The target is an Activator of Hsp90 ATPase homologue 1/2-like C-terminal domain-containing protein from Lysobacter.

Target sequence: MQHGEFTIERTYAASPRKLFRAWADPQAKRAWSVCQDGMATIEHRMDFRPGGEEVIVNRGPGDAIHRFHGHYLDIVEDHRIVYGFSMDVDEQRLTASLATVQFLPGDAGTRMVFTEQLAFFDGLQTLQERREGTAVLFDNIALYLHEATAQ

Starting minibinder sequence: DRAFDDAFVDRVLRDPDFPLGQMGLLGLHLYIRLARARRRGDEARARRLERAYRRLSRESPSFAEGFERARRSPRVRREAEER

Predicted starting complex, target first:
Amino acid sequence: MQHGEFTIERTYAASPRKLFRAWADPQAKRAWSVCQDGMATIEHRMDFRPGGEEVIVNRGPGDAIHRFHGHYLDIVEDHRIVYGFSMDVDEQRLTASLATVQFLPGDAGTRMVFTEQLAFFDGLQTLQERREGTAVLFDNIALYLHEATAQ
Amino acid sequence: DRAFDDAFVDRVLRDPDFPLGQMGLLGLHLYIRLARARRRGDEARARRLERAYRRLSRESPSFAEGFERARRSPRVRREAEER
């Protein structure tokens, strides 16, 4: 079994509270978690509290079924989220992960620091592939925040 | 079922921003669909999927790698053959 770790940092033109809400509010989380190449959400359940769960099931390219199943471990309002999660495609477990998100105020907005540590099952996905996919999702956060501001 | 028709493959191959990770997962997914079509004797679907495989594998090493990782996995093969 292979293991890996990566960190992605992004600065968003939003307050820590607004950026935190993009992760904490089910409608927001759904909006930026599925805005990619024909993806559609089939199911989203979210209990945003320590010990709560989140499930996202999306239909992706080629009608592949992507499943996220997460468990919140630590939440500090406007500052930090820590959760464990698994990712499946077509019921095949790809990874199991620990994720840490920090929201750090700064001069140009908020710096989000995301770190993921993970195990890879049967070599079905690589670290590079997971990092790239995660970076795309974080571009979607910027789009979501921009559209929310323009309303 | 039109998931891997020529129009879909054209769109995927023309998109310069299609993520490498998604190409790998598409390869995994195509393997599962192909294995199931062959098990069921659905020759028309198998031929469509084989054409898509040839086109995508020729143009995308990430797709080919994802397909091969799935094909080599005993767990993925077993579950695809049982479904």

All structures and binding effects described here are model predictions, not experimental findings.

## Trial 1

The starting binder, the first reference, received four substitutions: phenylalanine 18 to methionine, proline 19 to glutamate, leucine 25 to tyrosine and arginine 69 to tyrosine. Phe18 had packed on target Pro61 and Leu25 on target Val89, while Pro19 grazed target Glu132 and Val136. Arg69 had lain against target Leu124, hydrogen-bonded to the backbone there and at Gly123, and formed a salt bridge with Glu129.

Predicted affinity fell sharply, and the variant had no reliable pose. Disturbing two nonpolar contacts and a charge pair together may have been too much.

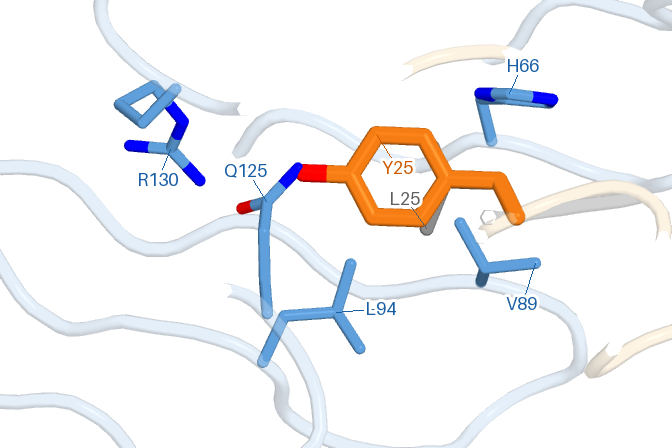
Leucine 25 to tyrosine, overlaid on the reference pose near target Val89 and Leu94, with the old side chain gray, the new one orange and target residues blue. Throughout, dashed lines are the polar contacts of just the one model drawn; the discussion ignores those that don't recur across predictions.

## Trial 2

Aspartate 1 was changed to serine, leucine 20 to proline and arginine 33 to lysine. Asp1 had sat near the like-charged target Asp63. Leu20 had hydrogen-bonded through its backbone to target Glu132, and Arg33 to the backbone of target Gly62.

The set was predicted to strengthen binding and became the reference. Ser1 hydrogen-bonded to target Asp63, Pro20 only brushed target Glu132, and Lys33 had no stable partner. Binder Arg69 lost its backbone bond to target Leu124. Relief of charge repulsion at position 1 could have outweighed these losses, though it was not tested alone.

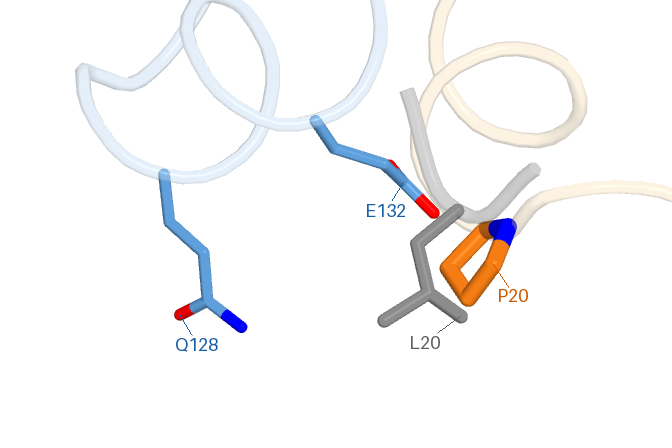
Leucine 20 to proline, beside target Gln128 and Glu132.

## Trial 3

This trial changed arginine 69 to methionine, arginine 75 to lysine and valine 76 to isoleucine. Arg69 had contacted target Leu124 and Glu129. Arg75 had paired with target Asp122 and hydrogen-bonded to Gln92 and the Arg93 backbone, while Val76 packed on target Gln92 and Leu124.

These substitutions were expected to reduce affinity greatly, and no dependable complex emerged. Methionine cannot form a salt bridge, lysine offers fewer hydrogen bonds than arginine, and isoleucine needs more room than valine; any of these could have mattered.

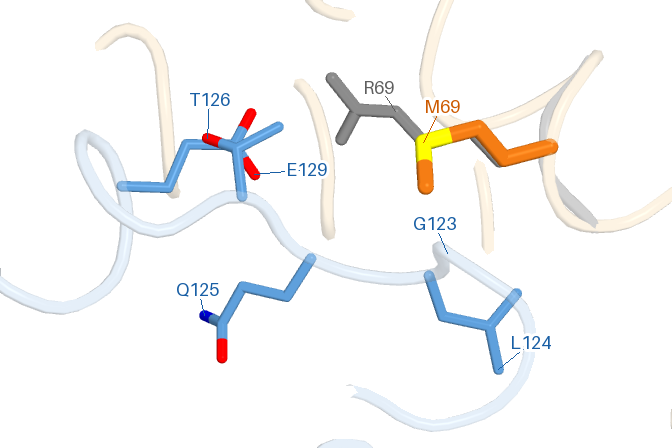
Arginine 69 to methionine, overlaid on the reference pose near target Leu124 and Glu129.

## Trial 4

The substitutions were phenylalanine 18 to valine, proline 19 to glutamate, leucine 25 to alanine and arginine 69 to lysine. The old residues had touched, respectively, target Pro61, Glu132 (faintly), Val89 with Leu94, and Leu124 with Glu129.

Predicted affinity dropped steeply, leaving the pose uncertain. Keeping a positive charge at position 69 was not enough in this combination. The smaller side chains at 18 and 25 probably gave up packing, and Glu19 may have been repelled by target Glu132.

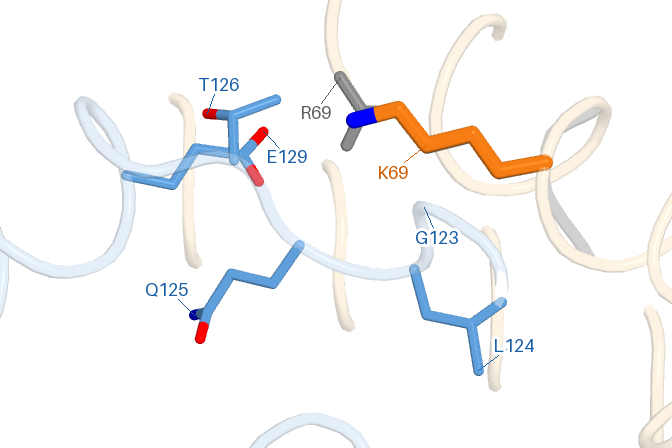
Arginine 69 to lysine, with target Gly123, Leu124 and Glu129.

## Trial 5

Alanine 3 became tyrosine, proline 19 valine, arginine 75 tyrosine and valine 76 leucine. Ala3 had rested on target Gly62, and Pro19 had skimmed target Glu132. Arg75 had engaged target Gln92, Arg93 and Asp122, and Val76 target Gln92 and Leu124.

The variant was predicted to weaken binding severely and could not be placed with confidence. As in trial 3, positions 75 and 76 changed together, so that patch may be sensitive to shape, although the other substitutions could also have been responsible.

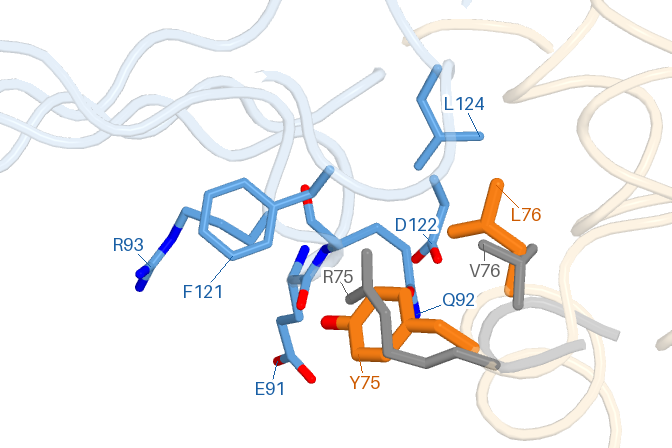
Arginine 75 to tyrosine and valine 76 to leucine, overlaid on the reference pose near target Gln92, Asp122 and Leu124.

## Trial 6

Glycine 21, whose backbone had hydrogen-bonded to target Glu132, was changed to alanine.

Predicted affinity stayed about the same, and the reference was kept. Ala21 packed on target Glu129 instead. Binder Pro20 settled against target Glu132, and binder Arg69 gained bonds to the backbone of target Gly123 and Leu124. There seemed to be room for a methyl group, but no net benefit.

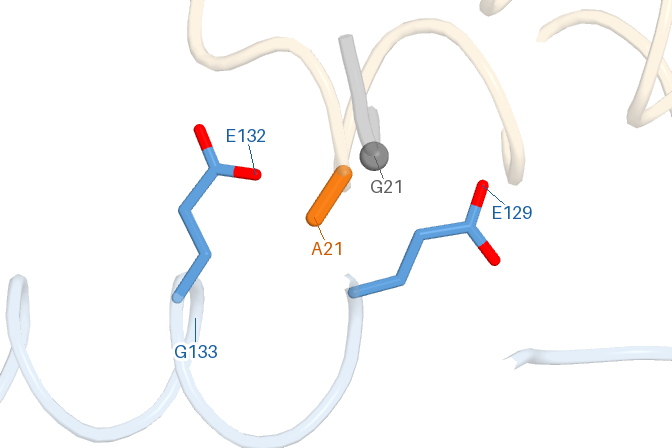
Glycine 21 to alanine, near target Glu129 and Glu132.

## Trial 7

Serine 1 went to aspartate, aspartate 17 to alanine, proline 20 to tyrosine and histidine 29 to aspartate. Ser1 had bonded to target Asp63, Asp17 had no regular partner, and Pro20 lightly touched target Glu132. His29 had packed among target Gly62, Ala64 and Asp90, hydrogen-bonding to Asp90 and the Gly62 backbone.

A large fall in predicted affinity followed, with no trustworthy pose. Both new aspartates occupied positions that had faced target aspartates, making repulsion a likely contributor.

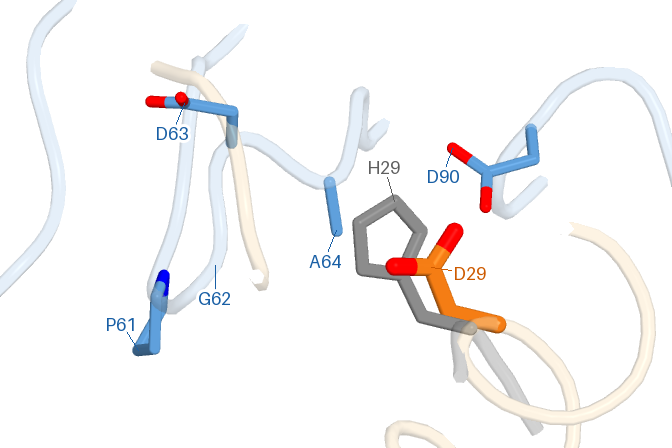
Histidine 29 to aspartate, overlaid on the reference pose near target Gly62, Asp63 and Asp90.

## Trial 8

Histidine 29, lodged among target Gly62, Ala64 and Asp90, was changed to serine.

This substitution was expected to enhance affinity, and the variant became the reference. Ser29 kept only the hydrogen bond to target Asp90, but other binder residues gained contacts: Ala3 packed on target Asp63, Ile32 on target Gln92, and Lys33 bonded to the target Asp63 backbone. The small hydroxyl side chain probably let the helix settle more snugly while still satisfying the carboxylate.

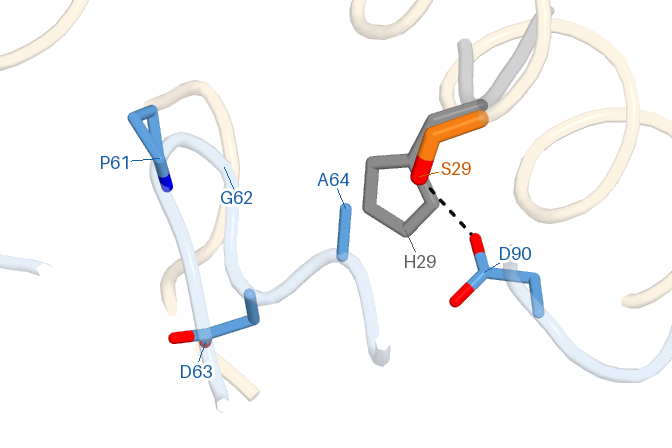
Histidine 29 to serine, with target Gly62, Ala64 and Asp90.

## Trial 9

Glycine 21 to alanine was combined with isoleucine 32 to valine and arginine 83 to glutamine. Gly21 now just reached target Glu129, Ile32 packed on target Asp90 and Gln92, and Arg83 formed a salt bridge with target Glu91.

The set was predicted to leave binding essentially unchanged and was not retained. Ala21 packed on target Glu129, and Val32 preserved both of isoleucine's contacts. Gln83 found no lasting partner, and binder Arg75 lost its bond to target Gln92. The terminal salt bridge appeared dispensable.

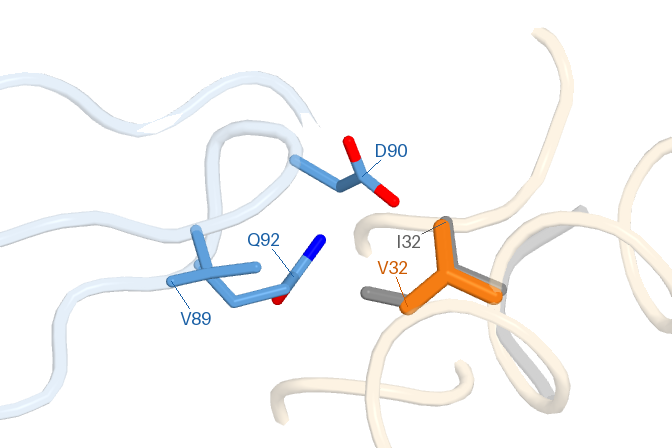
Isoleucine 32 to valine, with target Val89, Asp90 and Gln92.

## Trial 10

Serine 29, which had hydrogen-bonded to target Asp90, was changed to isoleucine.

Predicted affinity fell, so serine stayed. Ile29 packed on target Ala64 and Val89 but could not supply that bond. Binder Pro19, Gly21 and Arg36 gained contacts, while binder Ala3, Phe18 and Ser73 lost their packing on target Asp63, Pro61 and Asp122, respectively. The added bulk probably shifted the binder, consistent with serine also outperforming histidine.

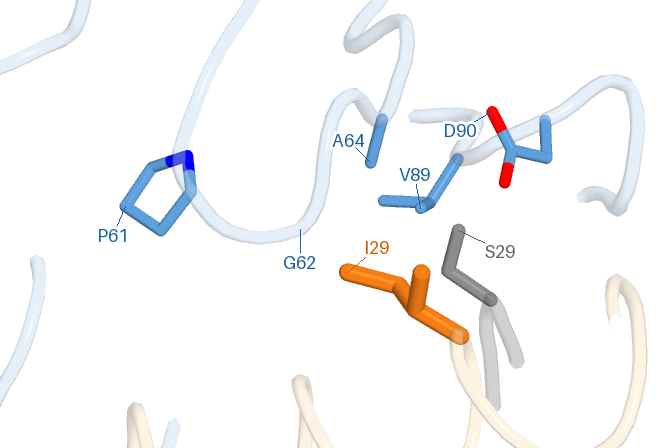
Serine 29 to isoleucine, near target Ala64, Val89 and Asp90.

## Trial 11

Alanine 80, in marginal contact with target Gln92, became leucine.

Little change in affinity was predicted, and the reference stood. Leu80 made no consistent target contact. Binder Arg75 traded its links to target Gln92, Arg93 and Asp122 for packing on Phe121 and a bond from its own backbone to Asp122, suggesting that the two arrangements were roughly equivalent.

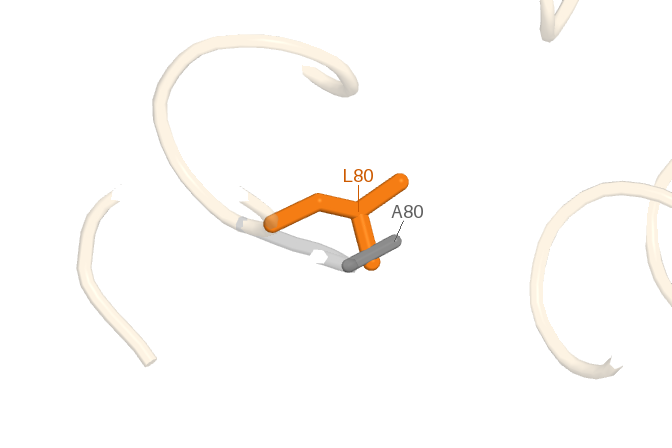
Alanine 80 to leucine, with no target residue close enough to be drawn.

## Trial 12

Leucine 25, which had packed on target Val89, was changed to arginine.

This alone was predicted to weaken binding greatly. Arg25 still touched target Val89 and reached His66, while binder Gln22 bonded to target Gln36 and binder Leu28 packed on target Leu94. These gains do not explain the outcome. More likely, partly burying a charge on a nonpolar patch was costly.

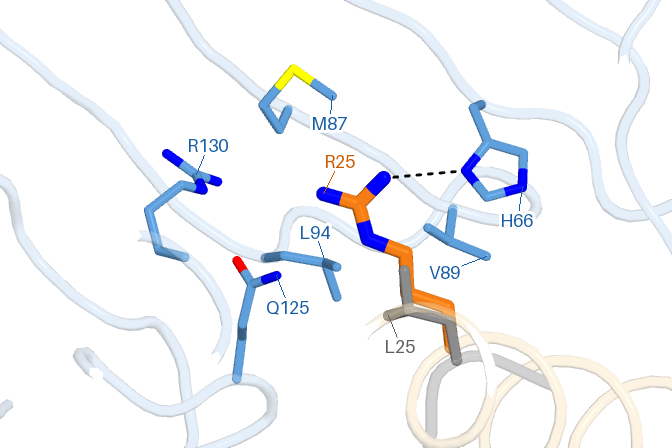
Leucine 25 to arginine, with target His66, Val89, Leu94 and Arg130.

## Trial 13

Phenylalanine 8 was changed to glutamine, glycine 21 to asparagine and arginine 36 to tyrosine. Phe8 had covered target Pro61 and Gly62, Gly21 had grazed target Glu129, and Arg36 had paired with target Glu91.

Together they were expected to reduce affinity sharply. Gln8 packed on target Gly62 and bonded to its backbone but left Pro61. Asn21 packed on target Glu129, and Tyr36 had no steady partner. Small gains by binder Leu25, Ser29 and Arg75 apparently could not offset losing both the aromatic contact and the salt bridge.

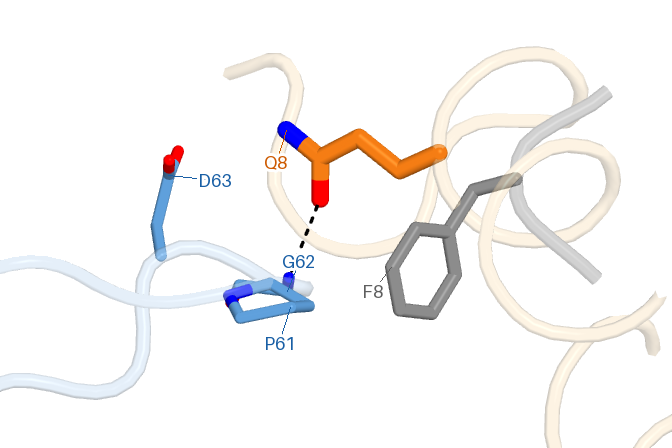
Phenylalanine 8 to glutamine, with target Pro61, Gly62 and Asp63.

## Trial 14

This trial combined isoleucine 32 to valine, glutamate 79 to threonine, alanine 80 to leucine and arginine 83 to glutamine. Ile32 had packed on target Asp90 and Gln92. Glu79 had packed on and hydrogen-bonded to target Gln92, which Ala80 hardly touched, and Arg83 had paired with target Glu91.

Predicted affinity rose, and all four entered the reference. Val32 and Thr79 kept the packing, Leu80 stayed peripheral, and Gln83 hydrogen-bonded to target Glu91. Binder Arg36 gained a bond to the target Asp90 backbone, and binder Arg75 rearranged as in trial 11. Only Thr79 had not already appeared in a neutral trial. Removing a negative charge near an acidic surface may have helped, but that substitution was never isolated.

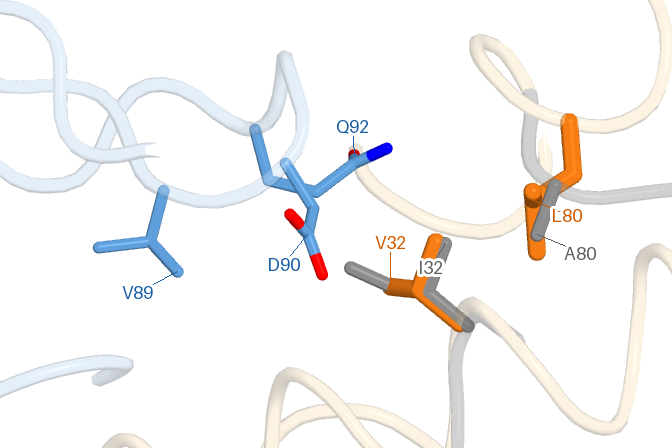
Isoleucine 32 to valine and alanine 80 to leucine, with target Val89, Asp90 and Gln92.

## Trial 15

Phenylalanine 8 became leucine, aspartate 17 alanine, serine 29 leucine and arginine 36 aspartate. Phe8 had packed on target Pro61 and Gly62, and Asp17 had lacked a stable contact. Ser29 had bonded to target Asp90, and Arg36 to the Asp90 backbone and Glu91.

Predicted affinity fell steeply, and no credible pose was found. Leu29 may have repeated isoleucine's poor fit, while Asp36 put a negative charge where the target presented two acidic residues.

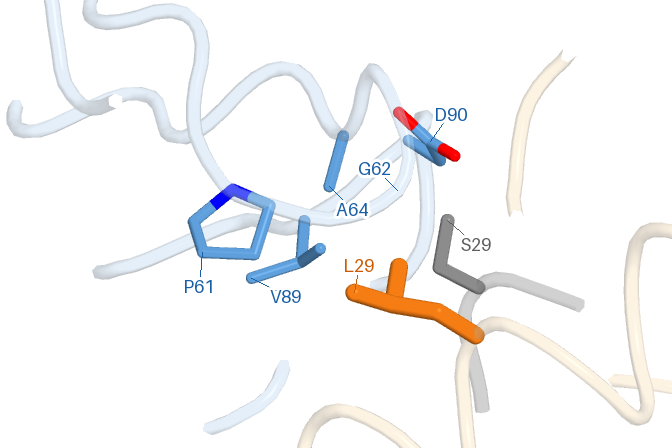
Serine 29 to leucine, near target Ala64, Val89 and Asp90.

## Trial 16

Glutamine 22 was changed to methionine, lysine 33 to arginine and threonine 79 to asparagine. Gln22 had packed on target Gln36, and Thr79 on target Gln92. Lys33 had lain on target Asp63, bonded to the backbone there and at Gly62, and paired with Asp90.

Binding was predicted to be much the same, so the reference remained. Met22 packed on target Pro61 and His66, Arg33 kept the salt bridge and the Asp63 backbone bond, and Asn79 hydrogen-bonded to target Gln92. Binder Leu28 gained packing on target Gln92 as binder Val32 left target Asp90. These exchanges seemed to balance.

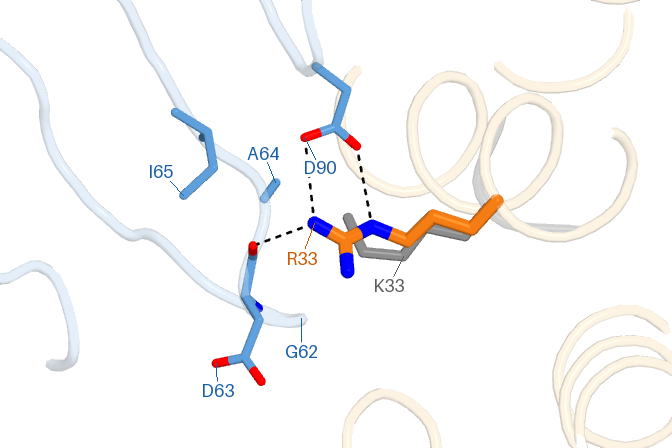
Lysine 33 to arginine, with target Gly62, Asp63 and Asp90.

## What the predictions favored

The best design came from trial 14 and also carried the substitutions of trials 2 and 8. It had a confidently modelled interface and was predicted to bind far more strongly than the start.

Final sequence: SRAFDDAFVDRVLRDPDFPPGQMGLLGLSLYVKLARARRRGDEARARRLERAYRRLSRESPSFAEGFERARRSPRVRRTLEEQ

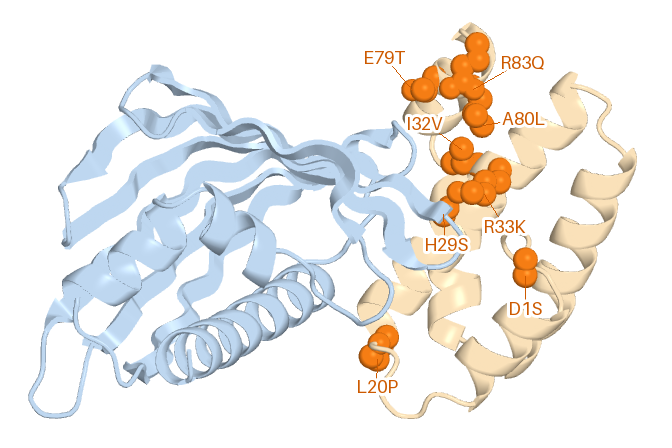
The final complex, with the target pale blue, the binder pale orange and side chains that differ from the start as orange spheres.

The predictions favored nonpolar packing bordered by side chains suited to an acidic surface. Binder Phe8, Phe18 and Leu26 covered target Pro61, Leu25 and Leu28 covered target Val89, and Val76 met target Gln92 and Leu124. The clearest single-substitution evidence supported leucine over arginine at binder position 25, and a small, neutral hydrogen-bond donor at 29, facing target Asp90.

Positive charge suited binder positions 33, 36 and 69, opposite target Asp90, Glu91 and Glu129. Lysine or arginine served at 33, and neutral polar residues at 1, 79 and 83. Every variant replacing binder Phe8, Phe18, Pro19, Arg36, Arg69, Arg75 or Val76 had much lower predicted affinity, though always with other substitutions present. The predictions argued against charge on the target's Val89 patch, bulk at binder position 29 and, less directly, acidic side chains facing target Asp63, Asp90 or Glu91.